Heavy- and light-chain replacements in an antibody Fv against an MmcQ/YjbR family protein

The target is an MmcQ/YjbR family DNA-binding protein from an Actinomycetota bacterium: MVSWSEVEGIIATFRTCVPVAGDRREWCVNKKAIAWDRPLSQRDLKALGDQAPRGEVMAVHLPDVMIRDAWVQTVPGPCFVSPHFANYPAVLVDLEKADLQLVTELLNESYEYLLTR

The binder is an antibody Fv, and this is its starting sequence, heavy then light: VH: EVQLVQSGAEVKKPGASVKVSCEASGYTFTSYFLNWVRQATGQGPEWMGWMYPYSGDTGYAQKFQGRVTLTGDTSISTAYMELSSLRSEDTAVYYCARDPGFRPDDDYPGEDLWGRGTLVTVSS VL: DIVMTQSPSILSASVGDRVTITCRASQTVYDVLAWYQQKPAEAPKLLIYKASNLESGVPSRFSGSGSGTEFTLTISSLQPDDFGIYYCQQGWDNPENFGQGTKVEIK

Folding the sequences together gives this model.
Amino acid sequence: MVSWSEVEGIIATFRTCVPVAGDRREWCVNKKAIAWDRPLSQRDLKALGDQAPRGEVMAVHLPDVMIRDAWVQTVPGPCFVSPHFANYPAVLVDLEKADLQLVTELLNESYEYLLTR
Amino acid sequence: EVQLVQSGAEVKKPGASVKVSCEASGYTFTSYFLNWVRQATGQGPEWMGWMYPYSGDTGYAQKFQGRVTLTGDTSISTAYMELSSLRSEDTAVYYCARDPGFRPDDDYPGEDLWGRGTLVTVSS
Amino acid sequence: DIVMTQSPSILSASVGDRVTITCRASQTVYDVLAWYQQKPAEAPKLLIYKASNLESGVPSRFSGSGSGTEFTLTISSLQPDDFGIYYCQQGWDNPENFGQGTKVEIK
């Protein structure tokens, strides 16, 4: 289980990663969102069925869909995708199932990619 | 009324600098990125860079790196674009345009609000 | 840099025609693609964002489609007010380049 405070702690180590103004947790690097609070919609819940997470969900921007799919295949419990993200290079993370190492690795991969963009 | 109000036309000599202002009203200045785009007569728009008023962060097109500086003053909801070492090729209309930023899964408008533009003429 | 190439450069059509403008990106921009209309002496006006979403206040005769590297703007029934220059812009990567433009002339 990973809290938003732990996510914020990792984000704080990233130079040029800034919060996005607004009502929910979102951060960007070079004008692109790196991670954001992404509650599942009713459409997402319908598509995912019984396996849908019920807790906090974070989206993480990844370099491409192939890298995103590799994460989902390698860590299928905490990492998943909904149909909305099929053609987007982002992974959804169930923060109840995730551990700090996983979240750190995902955020580092995103940051290294976005930092050069 | 939601608008971006730009400073007036400028005439400059080669080698000078110009600073164009862009004042936001009717919306929360810090909630959006601001892009700067120029357009020479008879040409398409040319993207120059962005500034995020919330953080002060910027990004520049490589072509303008080292000559353009984008800044903001949140106390008066105003953004600035400064272009140095001017040449005749810099003669253009300069626009500011707001941008909600990028998030892969969101429906967000593009540059949905533009200033009317500021003509900068560079001649000897 | 991602290069945006529009075709045609000039399009002459009659009122009521269906017209299609294409935009090709040199590499994927996913759906981060906008279409603008520009009239003489005016700033560009947003028509379509995220490849296919119609901006508020824009007539429903305008539509956009495509993803990746190939995009189209369609005007289903051309009106006299639709003359002008149309631009695509990718917002995926720096620099957020525009296409070179398509001038729509109404006969």

Residues are numbered sequentially along each chain as shown, not by an antibody scheme. The structures were generated by a model and the effects on binding were predicted by scoring those modelled interfaces, so nothing here was measured.

The starting heavy chain covered a target loop running from Val18 to Ala21, the neighbouring Asn30 and Lys31, and a strand carrying Glu26, Lys32, Ala33 and Trp36. The light chain sat over Tyr88 and Pro89 and reached Arg117 at the target's C-terminus. The site is therefore mixed: greasy patches, several basic side chains and one prominent acid, Glu26. Each trial was compared with the best design so far, the reference, and its replacements were kept only if it was predicted to do better.

Trial 1 combined heavy R103I with light E96N. Arg103, in CDR-H3, formed a salt bridge with target Glu26 and packed against Ala33 and Trp36. Glu96, in CDR-L3, formed a salt bridge with target Lys31. I'd call R103I/E96N a predicted loser for binding the target, so the reference stayed as it was. Ile103 kept the packing and Asn96 still hydrogen-bonded to Lys31, but both salt bridges were gone. Neutral side chains probably could not make up for the lost charge pairs.

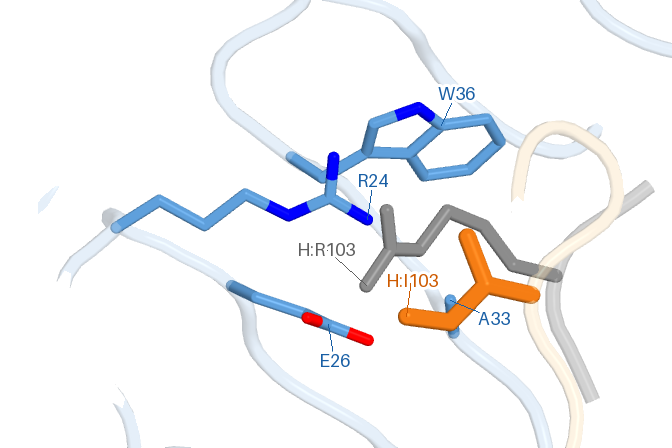
Close-up of heavy R103I, with the old side chain in gray, the new one in orange, and target Arg24, Glu26, Ala33 and Trp36 in blue. Here and below, any dashes link polar atoms that lie close in one sampled model; the description keeps to bonds found in a majority of the models.

Trial 2 combined heavy Y108K with light W92E. Tyr108, late in CDR-H3, had no steady target contact. Trp92, in CDR-L3, packed on target His61 and Pro89, while its backbone hydrogen-bonded to Lys32. The predicted effect of Y108K/W92E on target engagement was an improvement over the reference, and both replacements were carried forward. Lys108 still touched nothing steadily, and Glu92 kept only the backbone bond. An acid may suit this basic neighbourhood, but the contacts themselves don't explain the gain.

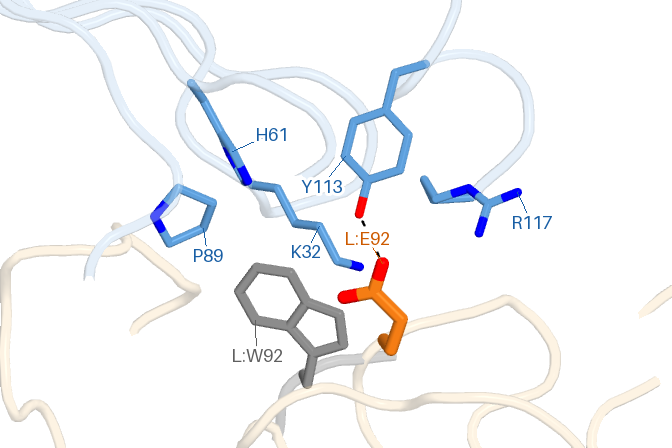
Close-up of light W92E with target Lys32, His61, Pro89, Tyr113 and Arg117.

Trial 3 changed three neighbours in CDR-H3: heavy R103F, P104H and D105E. In the reference, Arg103 paired with target Glu26, Pro104 packed on Trp36, and Asp105 hydrogen-bonded to Trp36, formed a salt bridge with Arg38 and packed on Phe85. It seems that the R103F/P104H/D105E variant would bind the target much less strongly than the reference, which was retained. Phe103 packed on Ala33 and made a backbone hydrogen bond to Trp36, His104 moved onto Arg24, and Glu105 had no steady contact. The likeliest reason is the loss of the charge pairs with both Glu26 and Arg38.

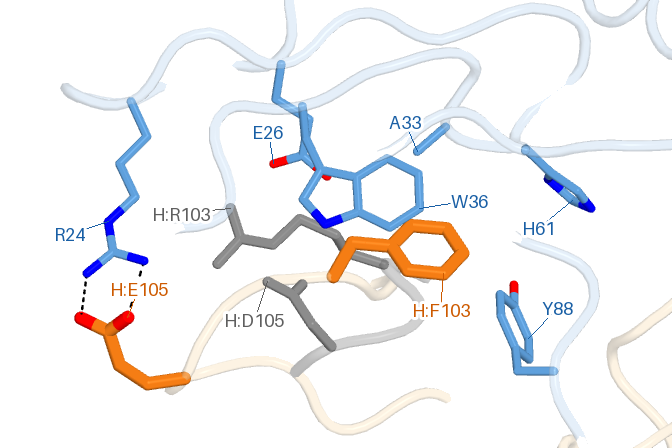
Close-up of heavy R103F and D105E, the old binder laid onto the new pose, with target Arg24, Glu26, Ala33, Trp36, His61 and Tyr88.

Trial 4 returned to two of those positions with heavy R103A and D105R, replacing the same Arg103 and Asp105 contacts. With R103A/D105R, the binder likely ranked below the reference, which did not change. Ala103 only grazed Glu26. Arg105 took over the salt bridge with Glu26 and packed on Trp36, while the binder's Asp106 picked up Arg38. The charges were re-paired, yet the swap was still predicted to cost binding, perhaps because Ala103 is too small to fill Arg103's place.

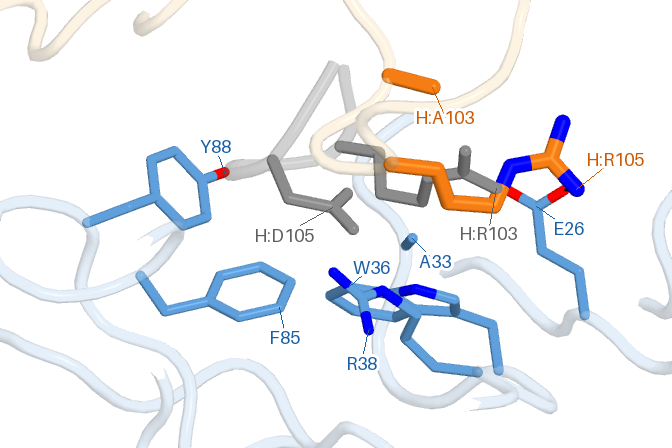
Close-up of heavy D105R and R103A with target Glu26, Ala33, Trp36, Arg38, Phe85 and Tyr88.

Trial 5 combined heavy D99E with light K50R. Asp99, early in CDR-H3, formed a salt bridge with target Lys31; Lys50, in CDR-L2, had no steady contact in the reference. I'd call D99E/K50R a clear loser for binding the target, by prediction, and neither replacement was kept. Glu99 held the salt bridge and also packed on Lys31, and Arg50 still touched nothing steadily. The contacts don't account for so large a drop.

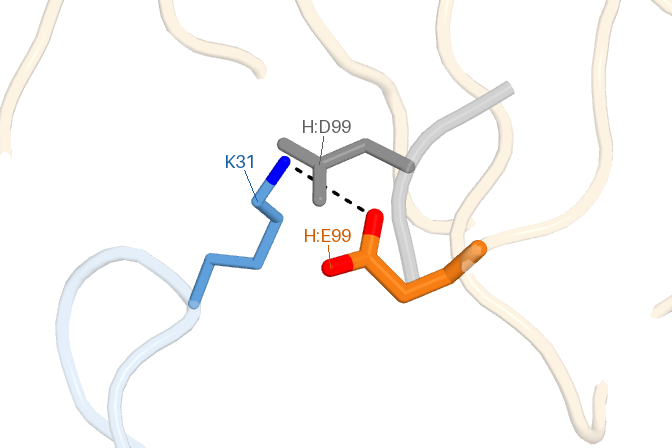
Close-up of heavy D99E with target Lys31.

Trial 6 combined heavy G101P with light E92F. Gly101, in CDR-H3, had no steady contact, and Glu92 made its backbone hydrogen bond to target Lys32. The predicted effect of G101P/E92F on target engagement was again judged against the reference, and it was an improvement; both replacements were carried forward. Pro101 packed on Val20, and Phe92 packed on His61, Tyr88 and Pro89, although the bond to Lys32 was lost. Added nonpolar and aromatic packing is the probable reason.

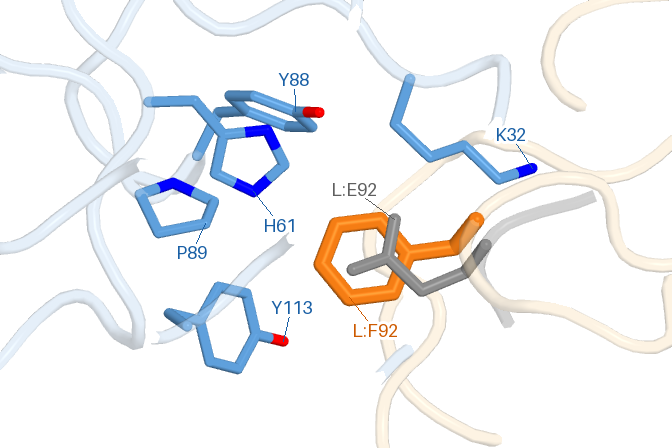
Close-up of light E92F, the old binder laid onto the new pose, with target Lys32, His61, Tyr88, Pro89 and Tyr113.

Trial 7 combined heavy P101G with light D93E. Pro101 packed on target Val20, and Asp93, in CDR-L3, formed a salt bridge with Arg117. It seems that the P101G/D93E variant would bind the target less strongly than the reference, which kept Pro101 and Asp93. Gly101 had no steady contact, while Glu93 kept the salt bridge and added a hydrogen bond to Tyr113. Losing the proline's packing may have outweighed that gain, though the pair was not separated.

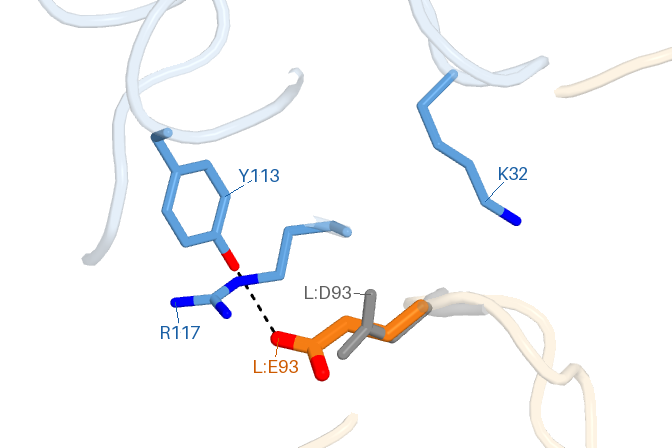
Close-up of light D93E with target Lys32, Tyr113 and Arg117.

Trial 8 combined heavy F33W with light F92E and D93E. Phe33, in CDR-H1, packed on target Cys28 and Lys31; Phe92 covered His61, Tyr88 and Pro89; Asp93 paired with Arg117. With F33W/F92E/D93E, the binder likely ranked below the reference, which stood. Trp33 kept the same partners, and both glutamates formed salt bridges with Arg117, Glu92 also hydrogen-bonding to Tyr113. The pose shifted, however, and heavy Tyr52 and Pro101 both lost Val20, a plausible reason for the drop.

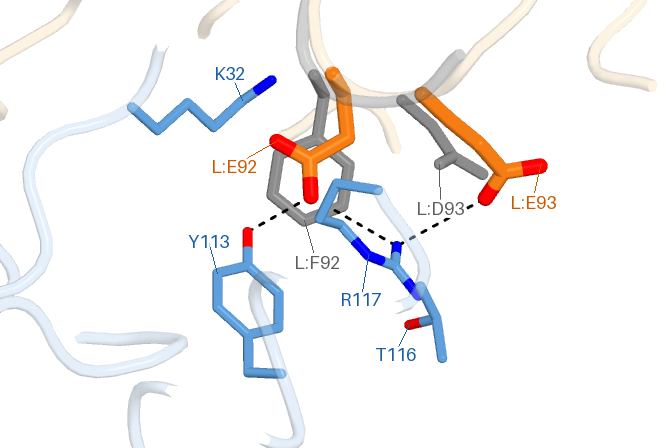
Close-up of light F92E and D93E, the old binder laid onto the new pose, with target Lys32, Tyr113, Thr116 and Arg117.

Trial 9 combined heavy P101G with light F92E and D93E, giving up Pro101's packing on Val20 and Phe92's on His61, Tyr88 and Pro89. I'd call P101G/F92E/D93E a predicted winner for binding the target, and all three were carried forward. The pose shifted, both glutamates paired with Arg117, Glu92 hydrogen-bonded to Tyr113, and heavy Phe102 gained a backbone bond to Lys31 and packing on Lys32. Two acids facing one arginine make good charge sense, but trial 8 had them too, so they cannot be the whole explanation.

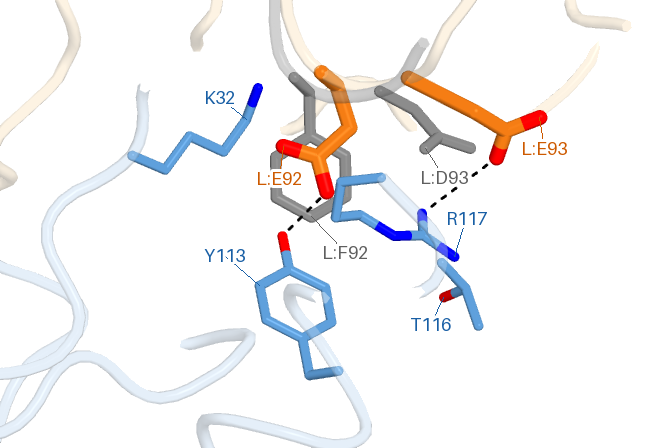
Close-up of light F92E and D93E, the old binder laid onto the new pose, with target Lys32, Tyr113, Thr116 and Arg117.

Trial 10 combined heavy P104G with light G91Y. Pro104 packed on target Trp36, His61, Pro89 and Ala90, and Gly91, in CDR-L3, made a backbone hydrogen bond to Lys32. The predicted effect of P104G/G91Y on target engagement was a large reduction relative to the reference, which was retained. Gly104 made only glancing contacts and Tyr91 none that were steady. Glycine has no side chain to pack with, which probably contributed.

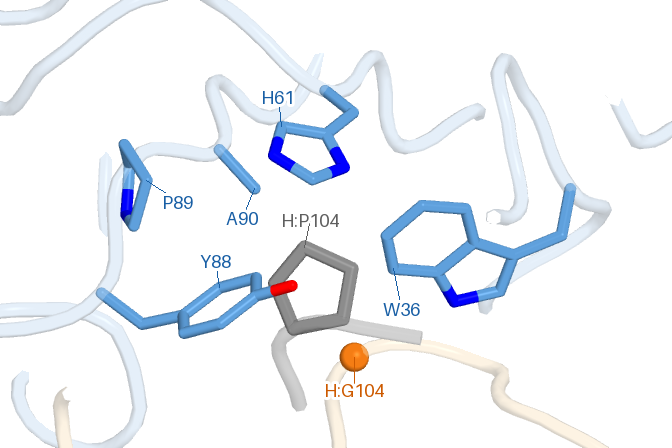
Close-up of heavy P104G with target Trp36, His61, Tyr88, Pro89 and Ala90.

Trial 11 combined heavy F33W with R103G. Phe33 packed on target Cys28 and Lys31, and Arg103 paired with Glu26 while packing on Ala33 and Trp36. It seems that the F33W/R103G variant would bind the target far less strongly than the reference, so neither replacement was kept. Trp33 exchanged Cys28 for Val20, Gly103 had no steady contact, and Phe102 lost its backbone bonds to Lys31 and Ala33. Removing the arginine's charge and bulk is a likely cause.

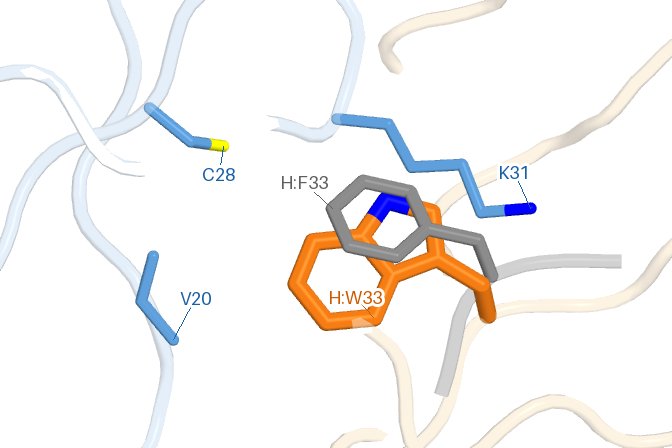
Close-up of heavy F33W with target Val20, Cys28 and Lys31.

Trial 12 combined heavy F102T with K108F. Phe102, in CDR-H3, made backbone hydrogen bonds to target Lys31 and Ala33 and packed its ring on Lys32 and His61; Lys108 only grazed Glu26. With F102T/K108F, the binder likely ranked far below the reference, which was unchanged. Thr102 made only slight contacts, and Phe108 had none that were steady. Threonine is smaller and lacks the aromatic ring, which fits the loss.

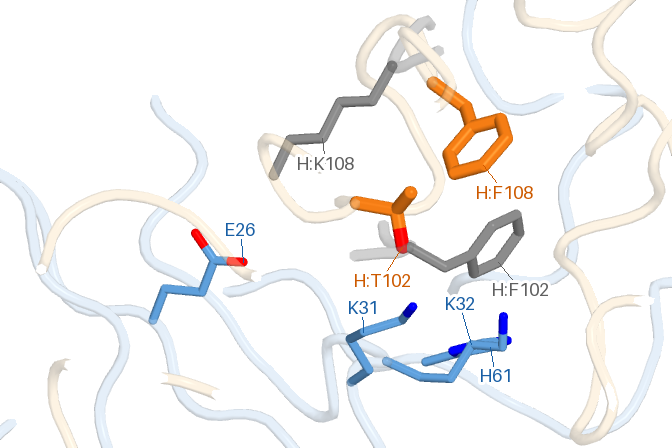
Close-up of heavy F102T and K108F with target Glu26, Lys31, Lys32 and His61.

Trial 13 combined heavy T30S with D99Q. Thr30, in CDR-H1, only brushed target Ala21, while Asp99 held its salt bridge with Lys31. I'd call T30S/D99Q a heavy loser for binding the target, as predicted, and the reference stood. Gln99 still hydrogen-bonded to Lys31 but, being neutral, could not form the salt bridge, which is the likely reason. Ser30 had no steady contact, and Asp105 lost its contacts with Trp36.

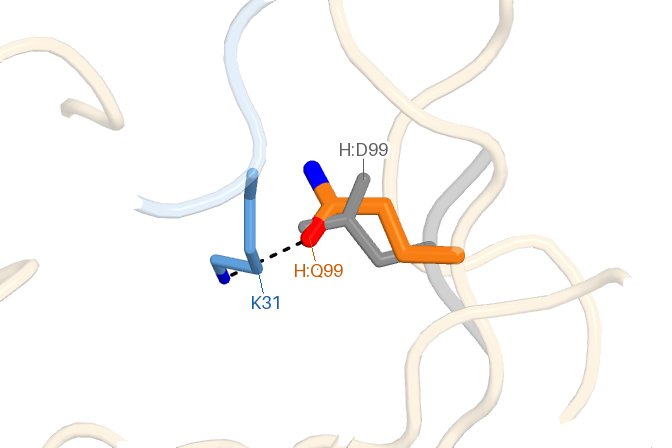
Close-up of heavy D99Q with target Lys31.

Trial 14 combined heavy F33D with light N94Q. Phe33 packed on target Cys28 and Lys31, and Asn94, in CDR-L3, shared a backbone-to-backbone hydrogen bond with Arg117. The predicted effect of F33D/N94Q on target engagement was a large reduction relative to the reference, which was kept. The model did not settle on a reliable arrangement, so there are no new contacts to interpret. Aspartate is small and charged, and it probably could not replace the phenylalanine's packing.

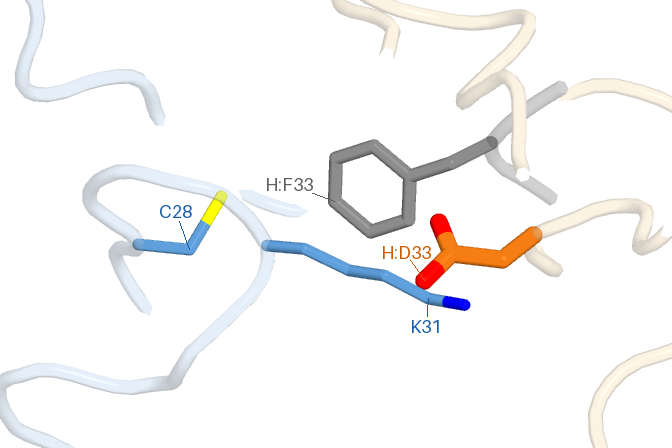
Close-up of heavy F33D with target Cys28 and Lys31.

Trial 15 combined heavy D99R with G101D. Asp99 formed its salt bridge with target Lys31, and Gly101 only grazed the same lysine. It seems that the D99R/G101D variant would bind the target far less strongly than the reference, which again held. Arg99 lay against Lys31 with like charge, Asp101 had no steady contact, and the pose shifted, with heavy Asn35 losing its hydrogen bond to Lys31. Repulsion between the two positive charges is the natural inference.

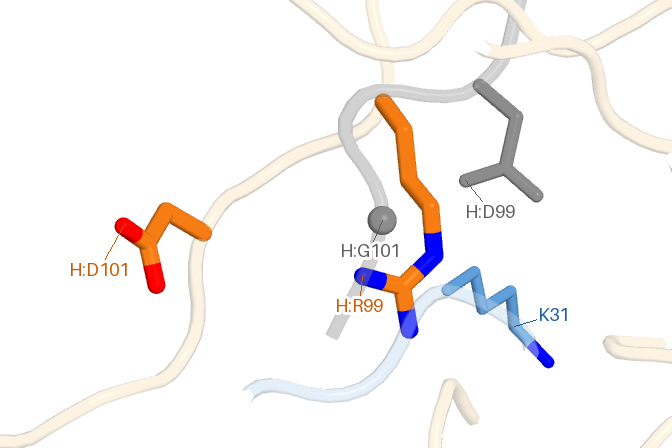
Close-up of heavy D99R and G101D with target Lys31.

The best design overall was therefore the one from trial 9. It differs from the start by heavy Y108K and light W92E/D93E, and it was predicted to bind far better than the start: VH: EVQLVQSGAEVKKPGASVKVSCEASGYTFTSYFLNWVRQATGQGPEWMGWMYPYSGDTGYAQKFQGRVTLTGDTSISTAYMELSSLRSEDTAVYYCARDPGFRPDDDKPGEDLWGRGTLVTVSS VL: DIVMTQSPSILSASVGDRVTITCRASQTVYDVLAWYQQKPAEAPKLLIYKASNLESGVPSRFSGSGSGTEFTLTISSLQPDDFGIYYCQQGEENPENFGQGTKVEIK

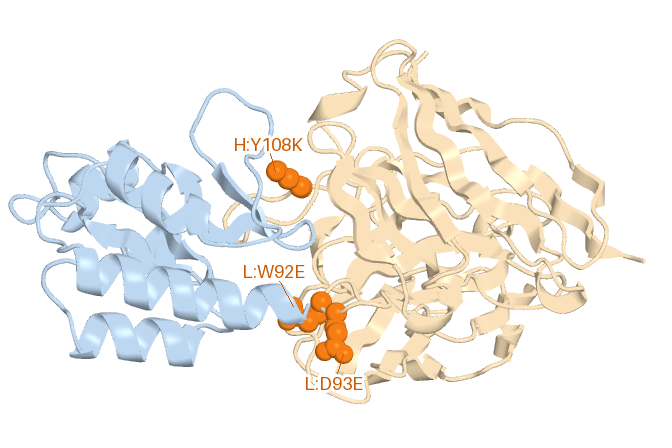
The whole final complex, with the target in pale blue, the binder in pale orange, and the side chains that differ from the start as orange spheres.

What this target wants, as far as the predictions go, is a heavy chain that matches its charges and fills its greasy patches. At heavy 99 they favor aspartate opposite Lys31: glutamate, glutamine and arginine all fared far worse, though each came with a second replacement. At 103 they favor arginine, which pairs with Glu26 and packs on Trp36; isoleucine, phenylalanine, alanine and glycine all lost ground, again in combinations. Aspartate at 105, facing Arg38 and Trp36, and proline at 104, packed among Trp36, His61, Pro89 and Ala90, look worth keeping on similar evidence. Aromatic side chains suit 102 and 33, where phenylalanine was never bettered.

In the light chain, glutamates at 92 and 93 suit Arg117 and Tyr113, but their benefit appeared to depend on the rest of the design. Phenylalanine at 92 also did well alongside Pro101, so that position accepts more than one solution, and whether 101 prefers glycine or proline is unresolved. Glu96 opposite Lys31 was tested only once, with R103I. Lys108 has little contact to explain any benefit. The things to avoid are a positive charge facing Lys31, neutral replacements for the residues in salt bridges, and small side chains where Phe102 and Pro104 pack.